# Shaping an antibody Fv against the flagellar rod protein FlaI

The target, FlaI from Vibrio sp. 10N.286.49.B3: MDELNQLRDLDHQLMTKLHQSEINSEEISVLVDTREQRLNSILSKLAQDPSLKSCPQWHEAVVRTKTLLELMESETQRAGQALVKYRHGNKSVQQYKKFL

The starting antibody Fv: VH: EVQLLESGPELVRLGASVKVSCKASGYTFTDGSIYWVKQSHGKSLEWIGYILVGKGYISYNQKFKGKATLTVDKSSSTAFMHLNSLTSEDSAVYYCARKLYDSDSGEDDFYWGQGTSVTVSS VL: DIVMTQAAPSVPVTPGESVSISCRSSKSFTASLGLDLFYWFLQRPGQSPQLLIYRASNRASGVPDRFSGSGSGTAFTLRISKVEAEDVGVYYCMQDLLDPDTFGGGTKLDVK

This is the structural model for those sequences.
């Protein structure tokens, strides 16, 4: 439960950053990396206790993840040129490319 | 390592009951869940339900509510599935299974019992 | 419940050929940021199911690299390159994103 709430708060931060007129690719990369770590912990708990799939916070996380994917997809055209010019490591580009 | 050993084949009469066992070894039995899966001849796999061993929480697929009852005996590290009021449609192979996620490697794994054949005869 | 659909009930194949097996889910949110909880299993004749691919694209331990998984959204594919005689069996997709877990109907690979 705590970790699902932490994921929710992190996702809200990520959505807020993606709605800004100028997107800071370094901030997005840090949030996505943190999200990945949080999700791995949640998946470990889910494997041991599948009843977590019945809680409202899990259902909300699934729906919110789809919304976040759609937002990143729509902003990738706008932010894609900035990310290419910025020339960050492959990890950041690969994370955004998962939406293409 | 992790092993799930199911009870042997069952031949049972129409309307009777059967209890299938699944003995776990190679891990702490109270950590996680035991799933039960039905496979009728020539058909796909159907999830019956699971039991969260430590807490005793049980979830059934709606199709199997009233048909299947899941229990555990922690002292023997054994999960059980009881099927009541057997019909020919209950003739199938029944598997127990356990899902694992290794947070260090990020790898998933599934361990399956060898299956228990249940044949319902008239 | 999420419906998993494998449109092809069987595929004949000759050893050395490549084949793709498809699975579709009834909900699109299953292909997301680390929530691609889709799995592929092989059930060889007379055996229990065996995990091949976890979380859409990761090979399970001991699975040869001729097996690969891909897909996103609602469409997922298992590809088998250079099929071998031992690859005969029924291939099932499964979702573990929402309760209850659900399986596809299976695709039999008939290796000649």
């Amino acid at each position: 439960m705590d970790e699902l709430n932490q994921l929710r708060d992190l996702d809200h931060q990520l959505m807020t950053k993606l709605h800004q007129s100028e997107i800071n690719s370094e901030e997005i990369s840090v949030l996505v990396d943190t999200r990945e770590q949080r999700l791995n912990s949640i998946l470990s708990k889910l494997a041991q206790d599948p009843s977590l799939k019945s809680c409202p916070q899990w259902h909300e996380a699934v729906v919110r993840t789809k919304t976040l994917l759609e937002l990143m997809e729509s902003e990738t055209q706008r932010a894609g040129q900035a990310l290419v010019k910025y020339r960050h490591g492959n990890k950041s580009v690969q994370q955004y490319k998962k939406f293409l | 390592e992790v092993q799930l050993l199911e009870s042997g084949p069952e031949l049972v009469r129409l309307g009777a009951s059967v209890k299938v066992s699944c003995k776990a070894s190679g891990y702490t039995f109270t950590d996680g869940s035991i799933y039960w899966v039905k496979q009728s001849h020539g058909k796909s796999l159907e999830w019956i339900g699971y039991i969260l061993v430590g807490k005793g929480y049980i979830s059934y697929n709606q199709k199997f509510k009233g048909k299947a009852t899941l229990t555990v005996d922690k002292s023997s590290s054994t999960a059980f599935m009881h099927l009541n009021s057997l019909t020919s449609e209950d003739s199938a192979v029944y598997y127990c299974a356990r899902k694992l996620y290794d947070s260090d490697s990020g790898e998933d794994d599934f361990y399956w019992g060898q299956g228990t054949s249940v044949t319902v005869s008239s | 419940d999420i419906v998993m659909t494998q449109a092809a009930p069987s595929v004949p194949v000759t050893p050395g050929e490549s084949v793709s097996i498809s699975c579709r889910s009834s909900k699109s949110f299953t292909a997301s940021l680390g929530l691609d909880l889709f799995y592929w299993f092989l059930q060889r004749p007379g055996q229990s199911p065996q995990l091949l691919i976890y979380r859409a694209s990761n090979r399970a331990s001991g699975v040869p690299d001729r097996f690969s998984g891909s897909g996103s959204g609602t469409a997922f594919t298992l590809r088998i390159s250079k099929v071998e005689a031992e690859d005969v069996g029924v291939y099932y997709c499964m979702q573990d994103l929402l309760d209850p877990d659900t399986f596809g109907g299976g695709t039999k690979l008939d290796v000649k």

The site on FlaI is mostly helical. Leu39, Leu43, Trp58, Val62, Thr65 and Leu68 form a largely hydrophobic surface facing the light chain, with Arg35 and Lys53 offering positive charges. The heavy chain meets a more polar stretch that includes Asn40, Ser44, Asp49, Pro50 and Ser51.

Antibody residues are always marked heavy or light, and unmarked residues belong to the target. Numbering runs sequentially along each chain. Every structure and change in binding described here is computed, not measured.

## Round 1

Problem: Light Leu35 nestles against Leu39, Trp58, Val62 and Thr65, while light Leu98 only grazes Lys53, Trp58, His59 and Val62. What do light L35M and L98A do together?

Solution: The pair is predicted to impair binding, so the starting design remains the current lead. No reliable pose emerges. Flexible methionine may fit the hydrophobic patch less well than leucine, but either mutation could be responsible.

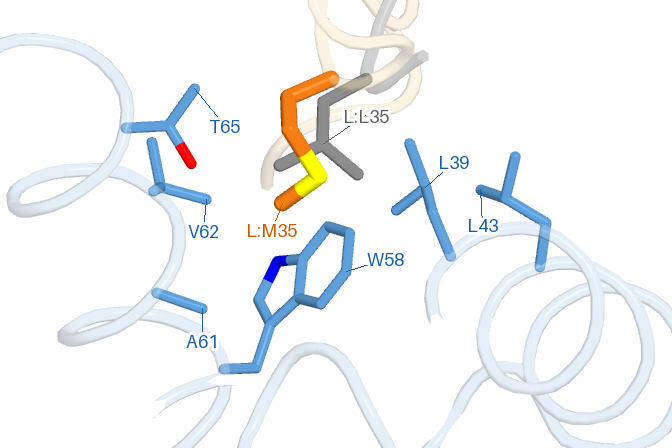
Light L35M near target Leu39, Trp58, Val62 and Thr65, with the old side chain gray, the new one orange and target residues blue. Each close-up shows one of several predicted models, with close polar atoms joined by dashes; the text counts only contacts that most of the models share.

## Round 2

Problem: Light Ser32 brushes Thr65 and Leu69, and light Leu98 is similarly peripheral, near Trp58 and His59. How do light S32N and L98P fare?

Solution: The predicted effect is negative. The variant cannot be placed with confidence, so contacts offer no explanation, although proline might distort CDR-L3.

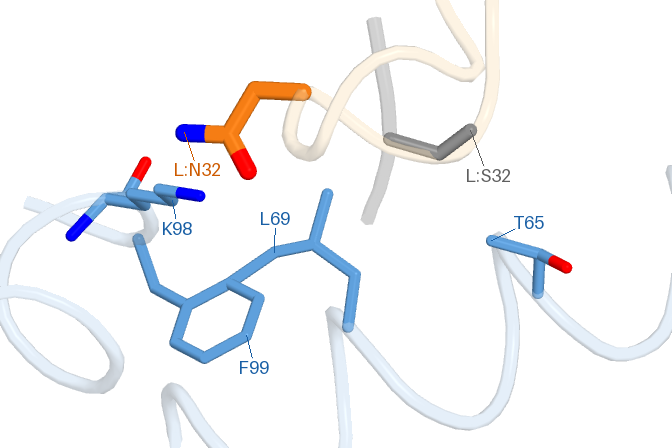
Light S32N, overlaid near target Thr65 and Leu69.

## Round 3

Problem: Heavy Lys99 rests on Ala47. Light Leu97 touches Val62 and hydrogen-bonds through its backbone to Trp58. What follows from heavy K99L with light L97W?

Solution: This variant is inferior by the score, and its pose is uncertain. Tryptophan may crowd the backbone bond, though the removal of the lysine could also matter.

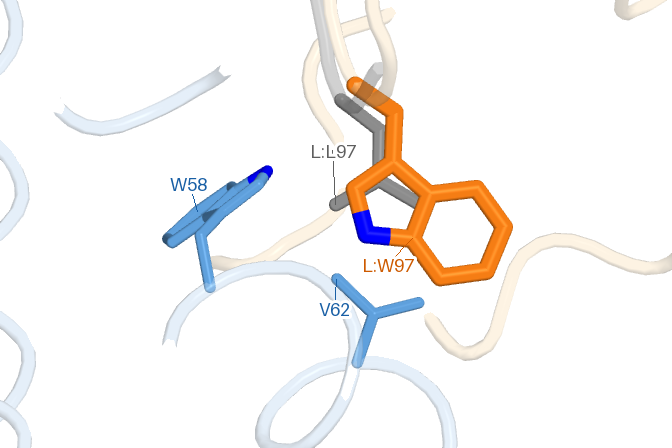
Light L97W beside target Trp58 and Val62.

## Round 4

Problem: Heavy Tyr101, in CDR-H3, hydrogen-bonds to Asn40 and lies against Leu43 and Ser44. Light Gly34 skims Leu39 and Leu43. What happens with heavy Y101L and light G34V?

Solution: They are predicted to weaken binding. Without a dependable structure, we can only suspect that the flat ring is missed or that valine strains a turn suited to glycine.

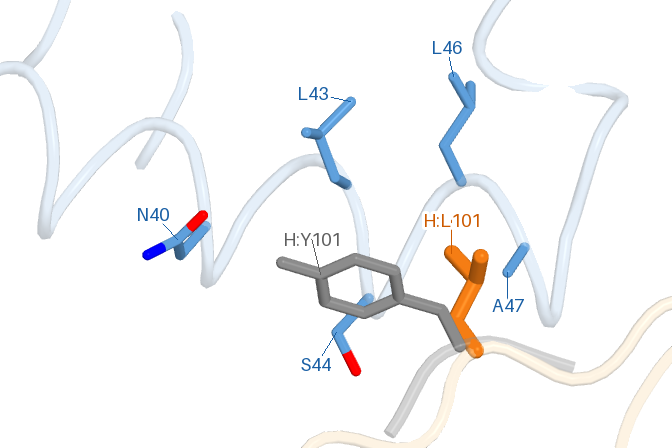
Heavy Y101L, overlaid near target Asn40, Leu43 and Ser44.

## Round 5

Problem: Light Leu33, in CDR-L1, contacts Thr65, Leu68 and Met72, and its backbone hydrogen-bonds to Arg35. What does light L33P do alone?

Solution: It is predicted to impair binding. No trustworthy pose results, but proline has less reach than leucine and restricts the backbone, so it plausibly disturbs both kinds of contact.

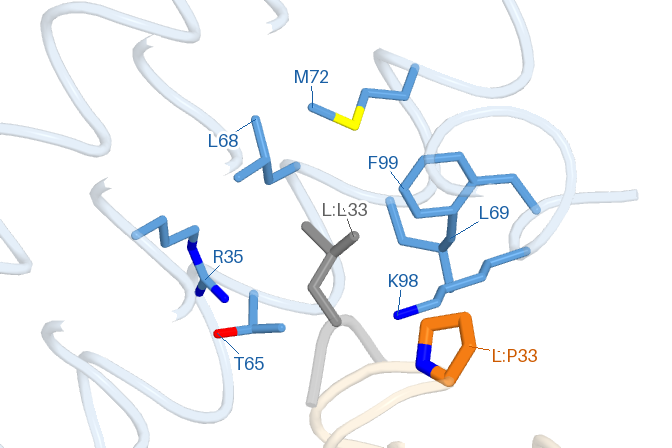
Light L33P, overlaid near target Arg35, Thr65, Leu68 and Met72.

## Round 6

Problem: Heavy Ser33, in CDR-H1, sits against Pro50, and light Gly34 just reaches Leu39 and Leu43. How does the interface respond to heavy S33F and light G34P?

Solution: The predicted effect is negative, with the binding geometry unresolved. Either position may need a small residue, but this pairing cannot tell us which.

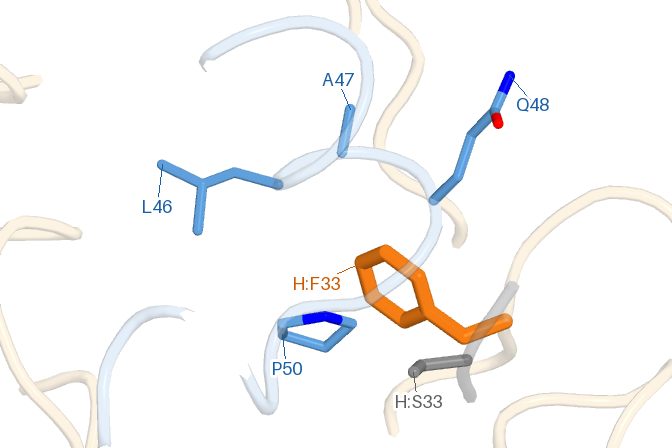
Heavy S33F beside target Ala47, Gln48 and Pro50.

## Round 7

Problem: Heavy Ser103 makes glancing contact with Ser44, and light Phe29 has no lasting partner on the target. What should we expect from heavy S103N and light F29Y?

Solution: The variant is inferior by the score, and the starting design still leads. There is no convincing pose, and the sparse original contacts do not explain the result.

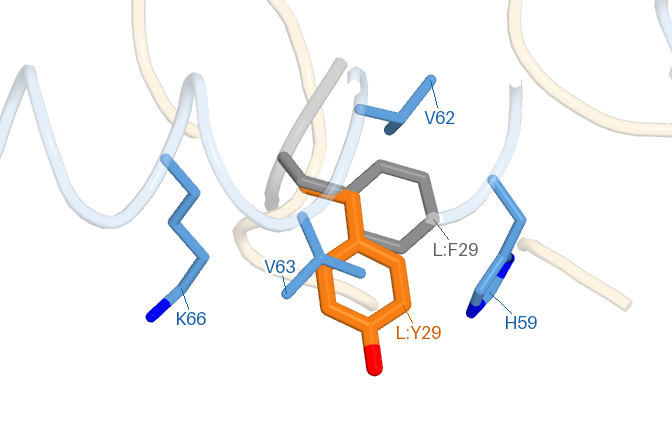
Light F29Y with target His59, Val62, Val63 and Lys66.

## Round 8

Problem: Heavy Tyr57, in CDR-H2, leans on Ser51. What happens when heavy Y57K exchanges its ring for a flexible, positively charged side chain?

Solution: The mutation is predicted to improve binding greatly, and this variant becomes the current lead. Heavy Lys57 forms a salt bridge with Asp49 and a hydrogen bond to Ser51. Elsewhere, heavy Tyr35 gains a hydrogen bond to the Ala47 backbone, heavy Tyr50 settles against Ser51, and heavy Ser103 meets Asn40. Lysine probably succeeds by complementing the acidic target loop, which a neutral ring does poorly.

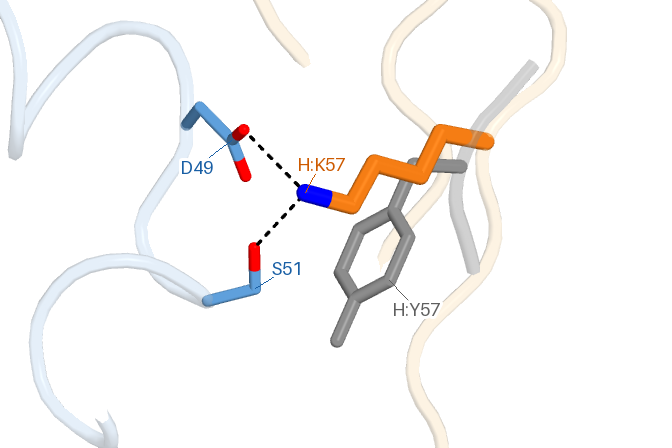
Heavy Y57K, overlaid near target Asp49 and Ser51.

## Round 9

Problem: Light Leu35 covers Leu39, Trp58, Val62 and Thr65, while light Asp96 makes a salt bridge with Lys53. Where do light L35S and L96's new hydrophobic side chain, from light D96L, take the design?

Solution: The predicted effect is strongly negative. No pose is credible enough to inspect. Serine may leave the hydrophobic patch uncovered, and leucine offers Lys53 no polar partner, but their shares cannot be separated.

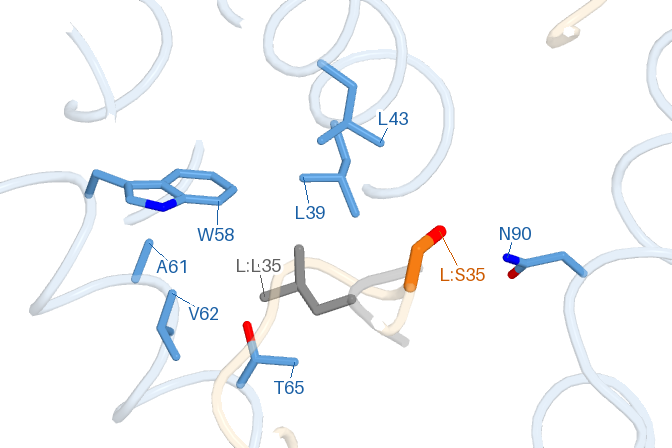
Light L35S, overlaid near target Leu39, Trp58, Val62 and Thr65.

## Round 10

Problem: Light Tyr54, in the framework, makes no consistent target contact, and light Arg55, in CDR-L2, scarcely reaches Gln94. What comes of light Y54L and R55Y?

Solution: They are predicted to weaken binding severely, leaving the pose in doubt. Direct contacts do not account for this. Perhaps these residues support the neighbouring loops.

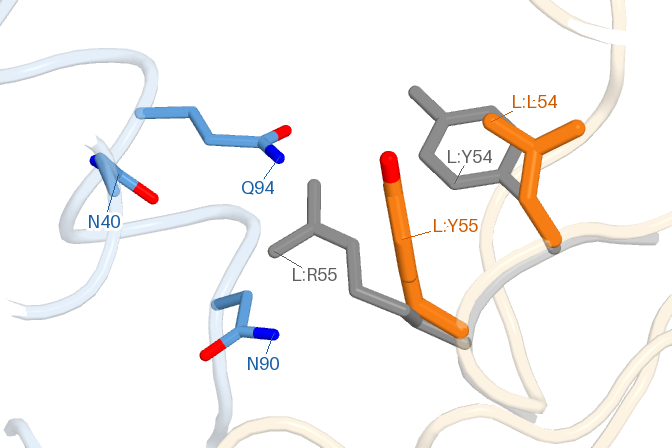
Light Y54L and R55Y, overlaid with target Asn40, Asn90 and Gln94.

## Round 11

Problem: Light Leu33 now touches Thr65, Leu68, Leu69 and Met72, with its backbone bonded to Arg35. How does light L33F compare?

Solution: Predicted binding is essentially unchanged, and the current lead keeps its leucine. Phenylalanine preserves those contacts and also presses against Arg35, while heavy Ser33 gains a backbone-to-backbone hydrogen bond with Gln48. This surface seems to accept a larger hydrophobic group without rewarding it.

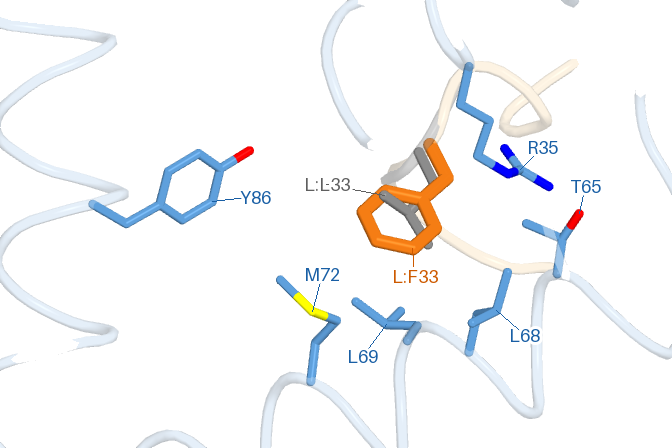
Light L33F among target Arg35, Thr65, Leu68, Leu69 and Met72.

## Round 12

Problem: Heavy Tyr101 hydrogen-bonds to Asn40 and lies across Asn40, Leu43 and Ser44. Light Asp96 pairs its charge with Lys53. What is the effect of heavy Y101F with light D96S?

Solution: The pair is predicted to strengthen binding, and both mutations enter the current lead. Heavy Phe101 retains the packing without the hydrogen bond, and light Ser96 hydrogen-bonds to Lys53 through both backbone and side chain. Heavy Lys99 leaves Ala47 and comes near Lys53, a possible repulsion.

Since leucine at either mutated position appears in an inferior variant, the ring and a polar partner for Lys53 may be what count. Neither mutation can be credited alone.

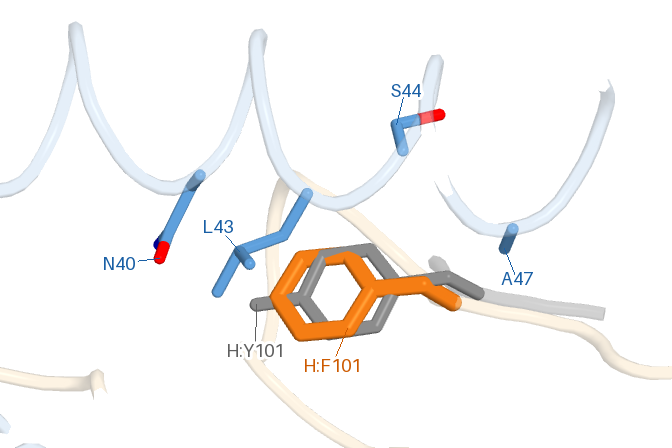
Heavy Y101F beside target Asn40, Leu43 and Ser44.

## Round 13

Problem: In this lead, light Leu33 contacts Thr65, Leu68, Leu69 and Tyr86 and keeps its backbone bond to Arg35. What does light L33P do in this setting?

Solution: It is predicted to impair binding greatly. Proline loses those contacts and merely brushes Leu39. Light Thr30 also lets go of Thr65, and light Leu35 of Val62, although heavy Lys99 regains Ala47. The disturbance appears to spread along CDR-L1.

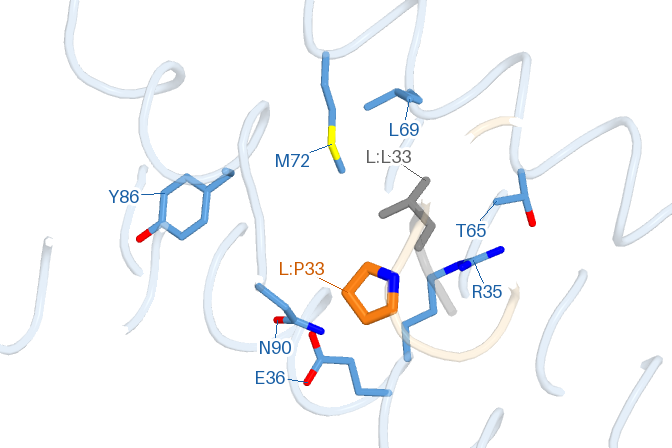
Light L33P with target Arg35, Thr65, Leu69 and Tyr86.

## Round 14

Problem: Heavy Ser33 hydrogen-bonds to the Gln48 backbone through its own backbone and hydroxyl. Light Leu33 holds Arg35, Thr65, Leu68, Leu69 and Tyr86. What if heavy S33A accompanies light L33P?

Solution: The variant is far inferior by the score. Heavy Ala33 trades the Gln48 bonds for contact with Pro50, and light Pro33 only grazes Leu39 and Tyr86. Light Arg55 reaches Leu43 and light Asp99 forms a salt bridge with Lys53, but other packing against Asn40, Ser51 and Thr65 disappears. Proline alone causes a large predicted loss, so alanine's effect is unclear.

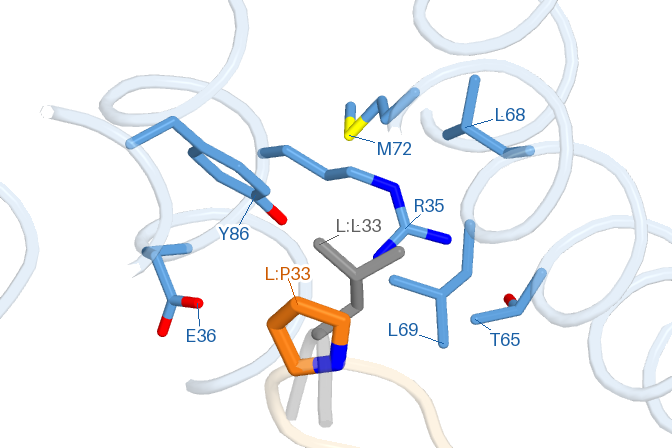
Light L33P with target Arg35, Thr65, Leu68, Leu69 and Tyr86.

## Round 15

Problem: Heavy Ser103 touches Asn40 and bonds to it through the backbone. Light Leu35 sits among Leu39, Trp58, Val62 and Thr65. How do the larger side chains of heavy S103L and light L35Y fare?

Solution: Their predicted effect is strongly negative. The pose shifts, with heavy Leu103 against Asn40 and Ser44, and light Tyr35 touching Leu39 and Leu43 while hydrogen-bonding to Asn40. Light Leu33 loses Arg35 and Thr65, and heavy Tyr50 no longer rests on Ser51. Tyrosine may be too bulky for the leucine's niche, though the heavy-chain mutation could contribute.

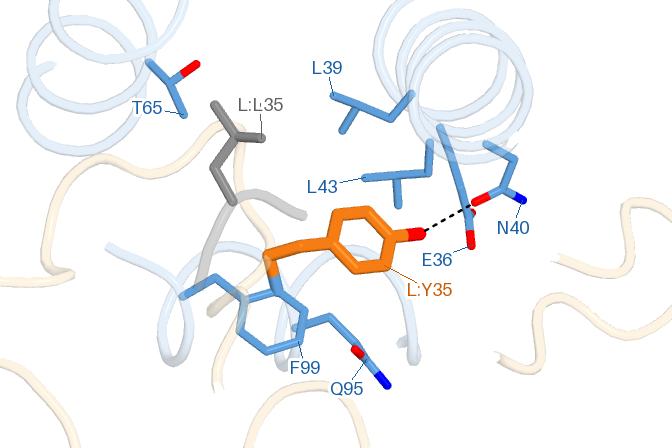
Light L35Y near target Leu39, Asn40 and Leu43.

## Round 16

Problem: Heavy Leu52, in CDR-H2, lies against Asp49, and light Leu98 skims Trp58 and His59. What do heavy L52I and light L98P bring?

Solution: They are predicted to weaken binding sharply, and no firm pose is found. Light L98P also appears in the inferior variant of round 2, which casts suspicion on proline without clearing isoleucine.

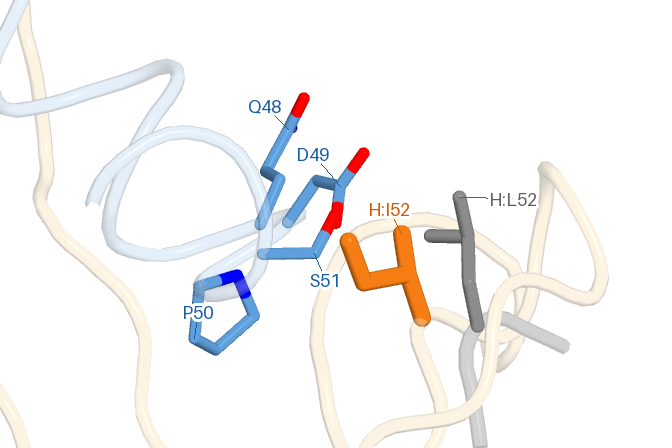
Heavy L52I, overlaid near target Asp49, Pro50 and Ser51.

## Round 17

Problem: Heavy Leu52 contacts Asp49, while heavy Gly106, in CDR-H3, hardly reaches Asn40. What results from heavy L52V and G106H?

Solution: The variant is superior by the score, and both mutations are kept. Heavy Val52 still touches Asp49, and heavy His106 rests on Asn40 and hydrogen-bonds to it, while heavy Ser103 loses its contacts there. Heavy Lys55 takes over the Asp49 salt bridge from heavy Lys57, which now lies against Ser51, and heavy Ser33 picks up Pro50. Histidine plausibly supplies polar reach that glycine lacks, and valine may let CDR-H2 resettle, but neither is tested alone.

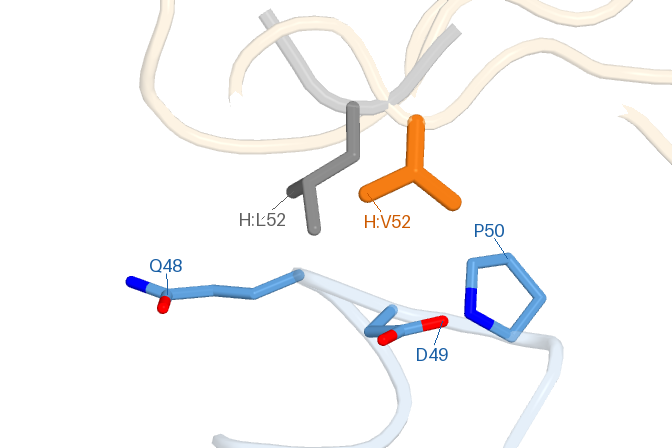
Heavy L52V beside target Gln48, Asp49 and Pro50.

## What FlaI wants from a binder

The best design overall comes from round 17: VH: EVQLLESGPELVRLGASVKVSCKASGYTFTDGSIYWVKQSHGKSLEWIGYIVVGKGKISYNQKFKGKATLTVDKSSSTAFMHLNSLTSEDSAVYYCARKLFDSDSHEDDFYWGQGTSVTVSS VL: DIVMTQAAPSVPVTPGESVSISCRSSKSFTASLGLDLFYWFLQRPGQSPQLLIYRASNRASGVPDRFSGSGSGTAFTLRISKVEAEDVGVYYCMQSLLDPDTFGGGTKLDVK

It carries heavy L52V, Y57K, Y101F and G106H with light D96S. It is far superior to the start by the score, and its interface is modelled with moderate confidence.

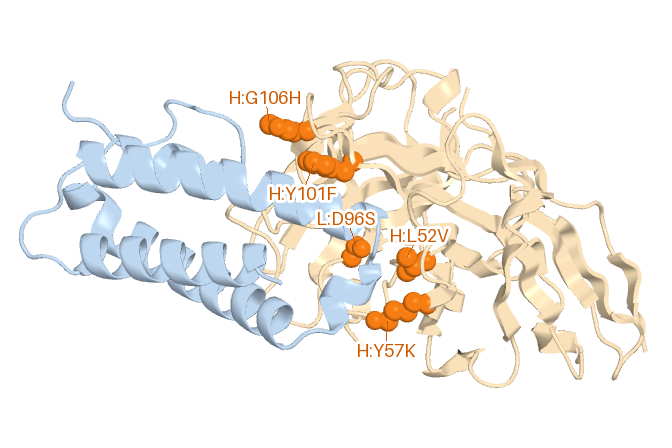
The final complex, with the target pale blue, the binder pale orange and side chains that differ from the start as orange spheres.

On the hydrophobic surface, the predictions favor leucine at light 35, against Leu39, Trp58 and Thr65, and leucine or phenylalanine at light 33, against Leu68 and Leu69. Backbone hydrogen bonds from light 33 to Arg35 and light Leu97 to Trp58 accompany this packing.

Around the polar residues, they favor complementary partners. Lysine at heavy 57, near Asp49 and Ser51, is the only gain traced to a single mutation. Lys53 is met by light Ser96, Asp99 and Asp101. Support for serine at light 96, valine at heavy 52, and heavy Phe101 and His106 beside Asn40 comes from paired mutations.

The predictions argue most clearly against proline at light 33. Less certainly, because the mutations come in pairs, they discourage proline at light 34 or 98, large rings at heavy 33 or light 97, and replacing light Leu35 or the light Tyr54 and Arg55 pair.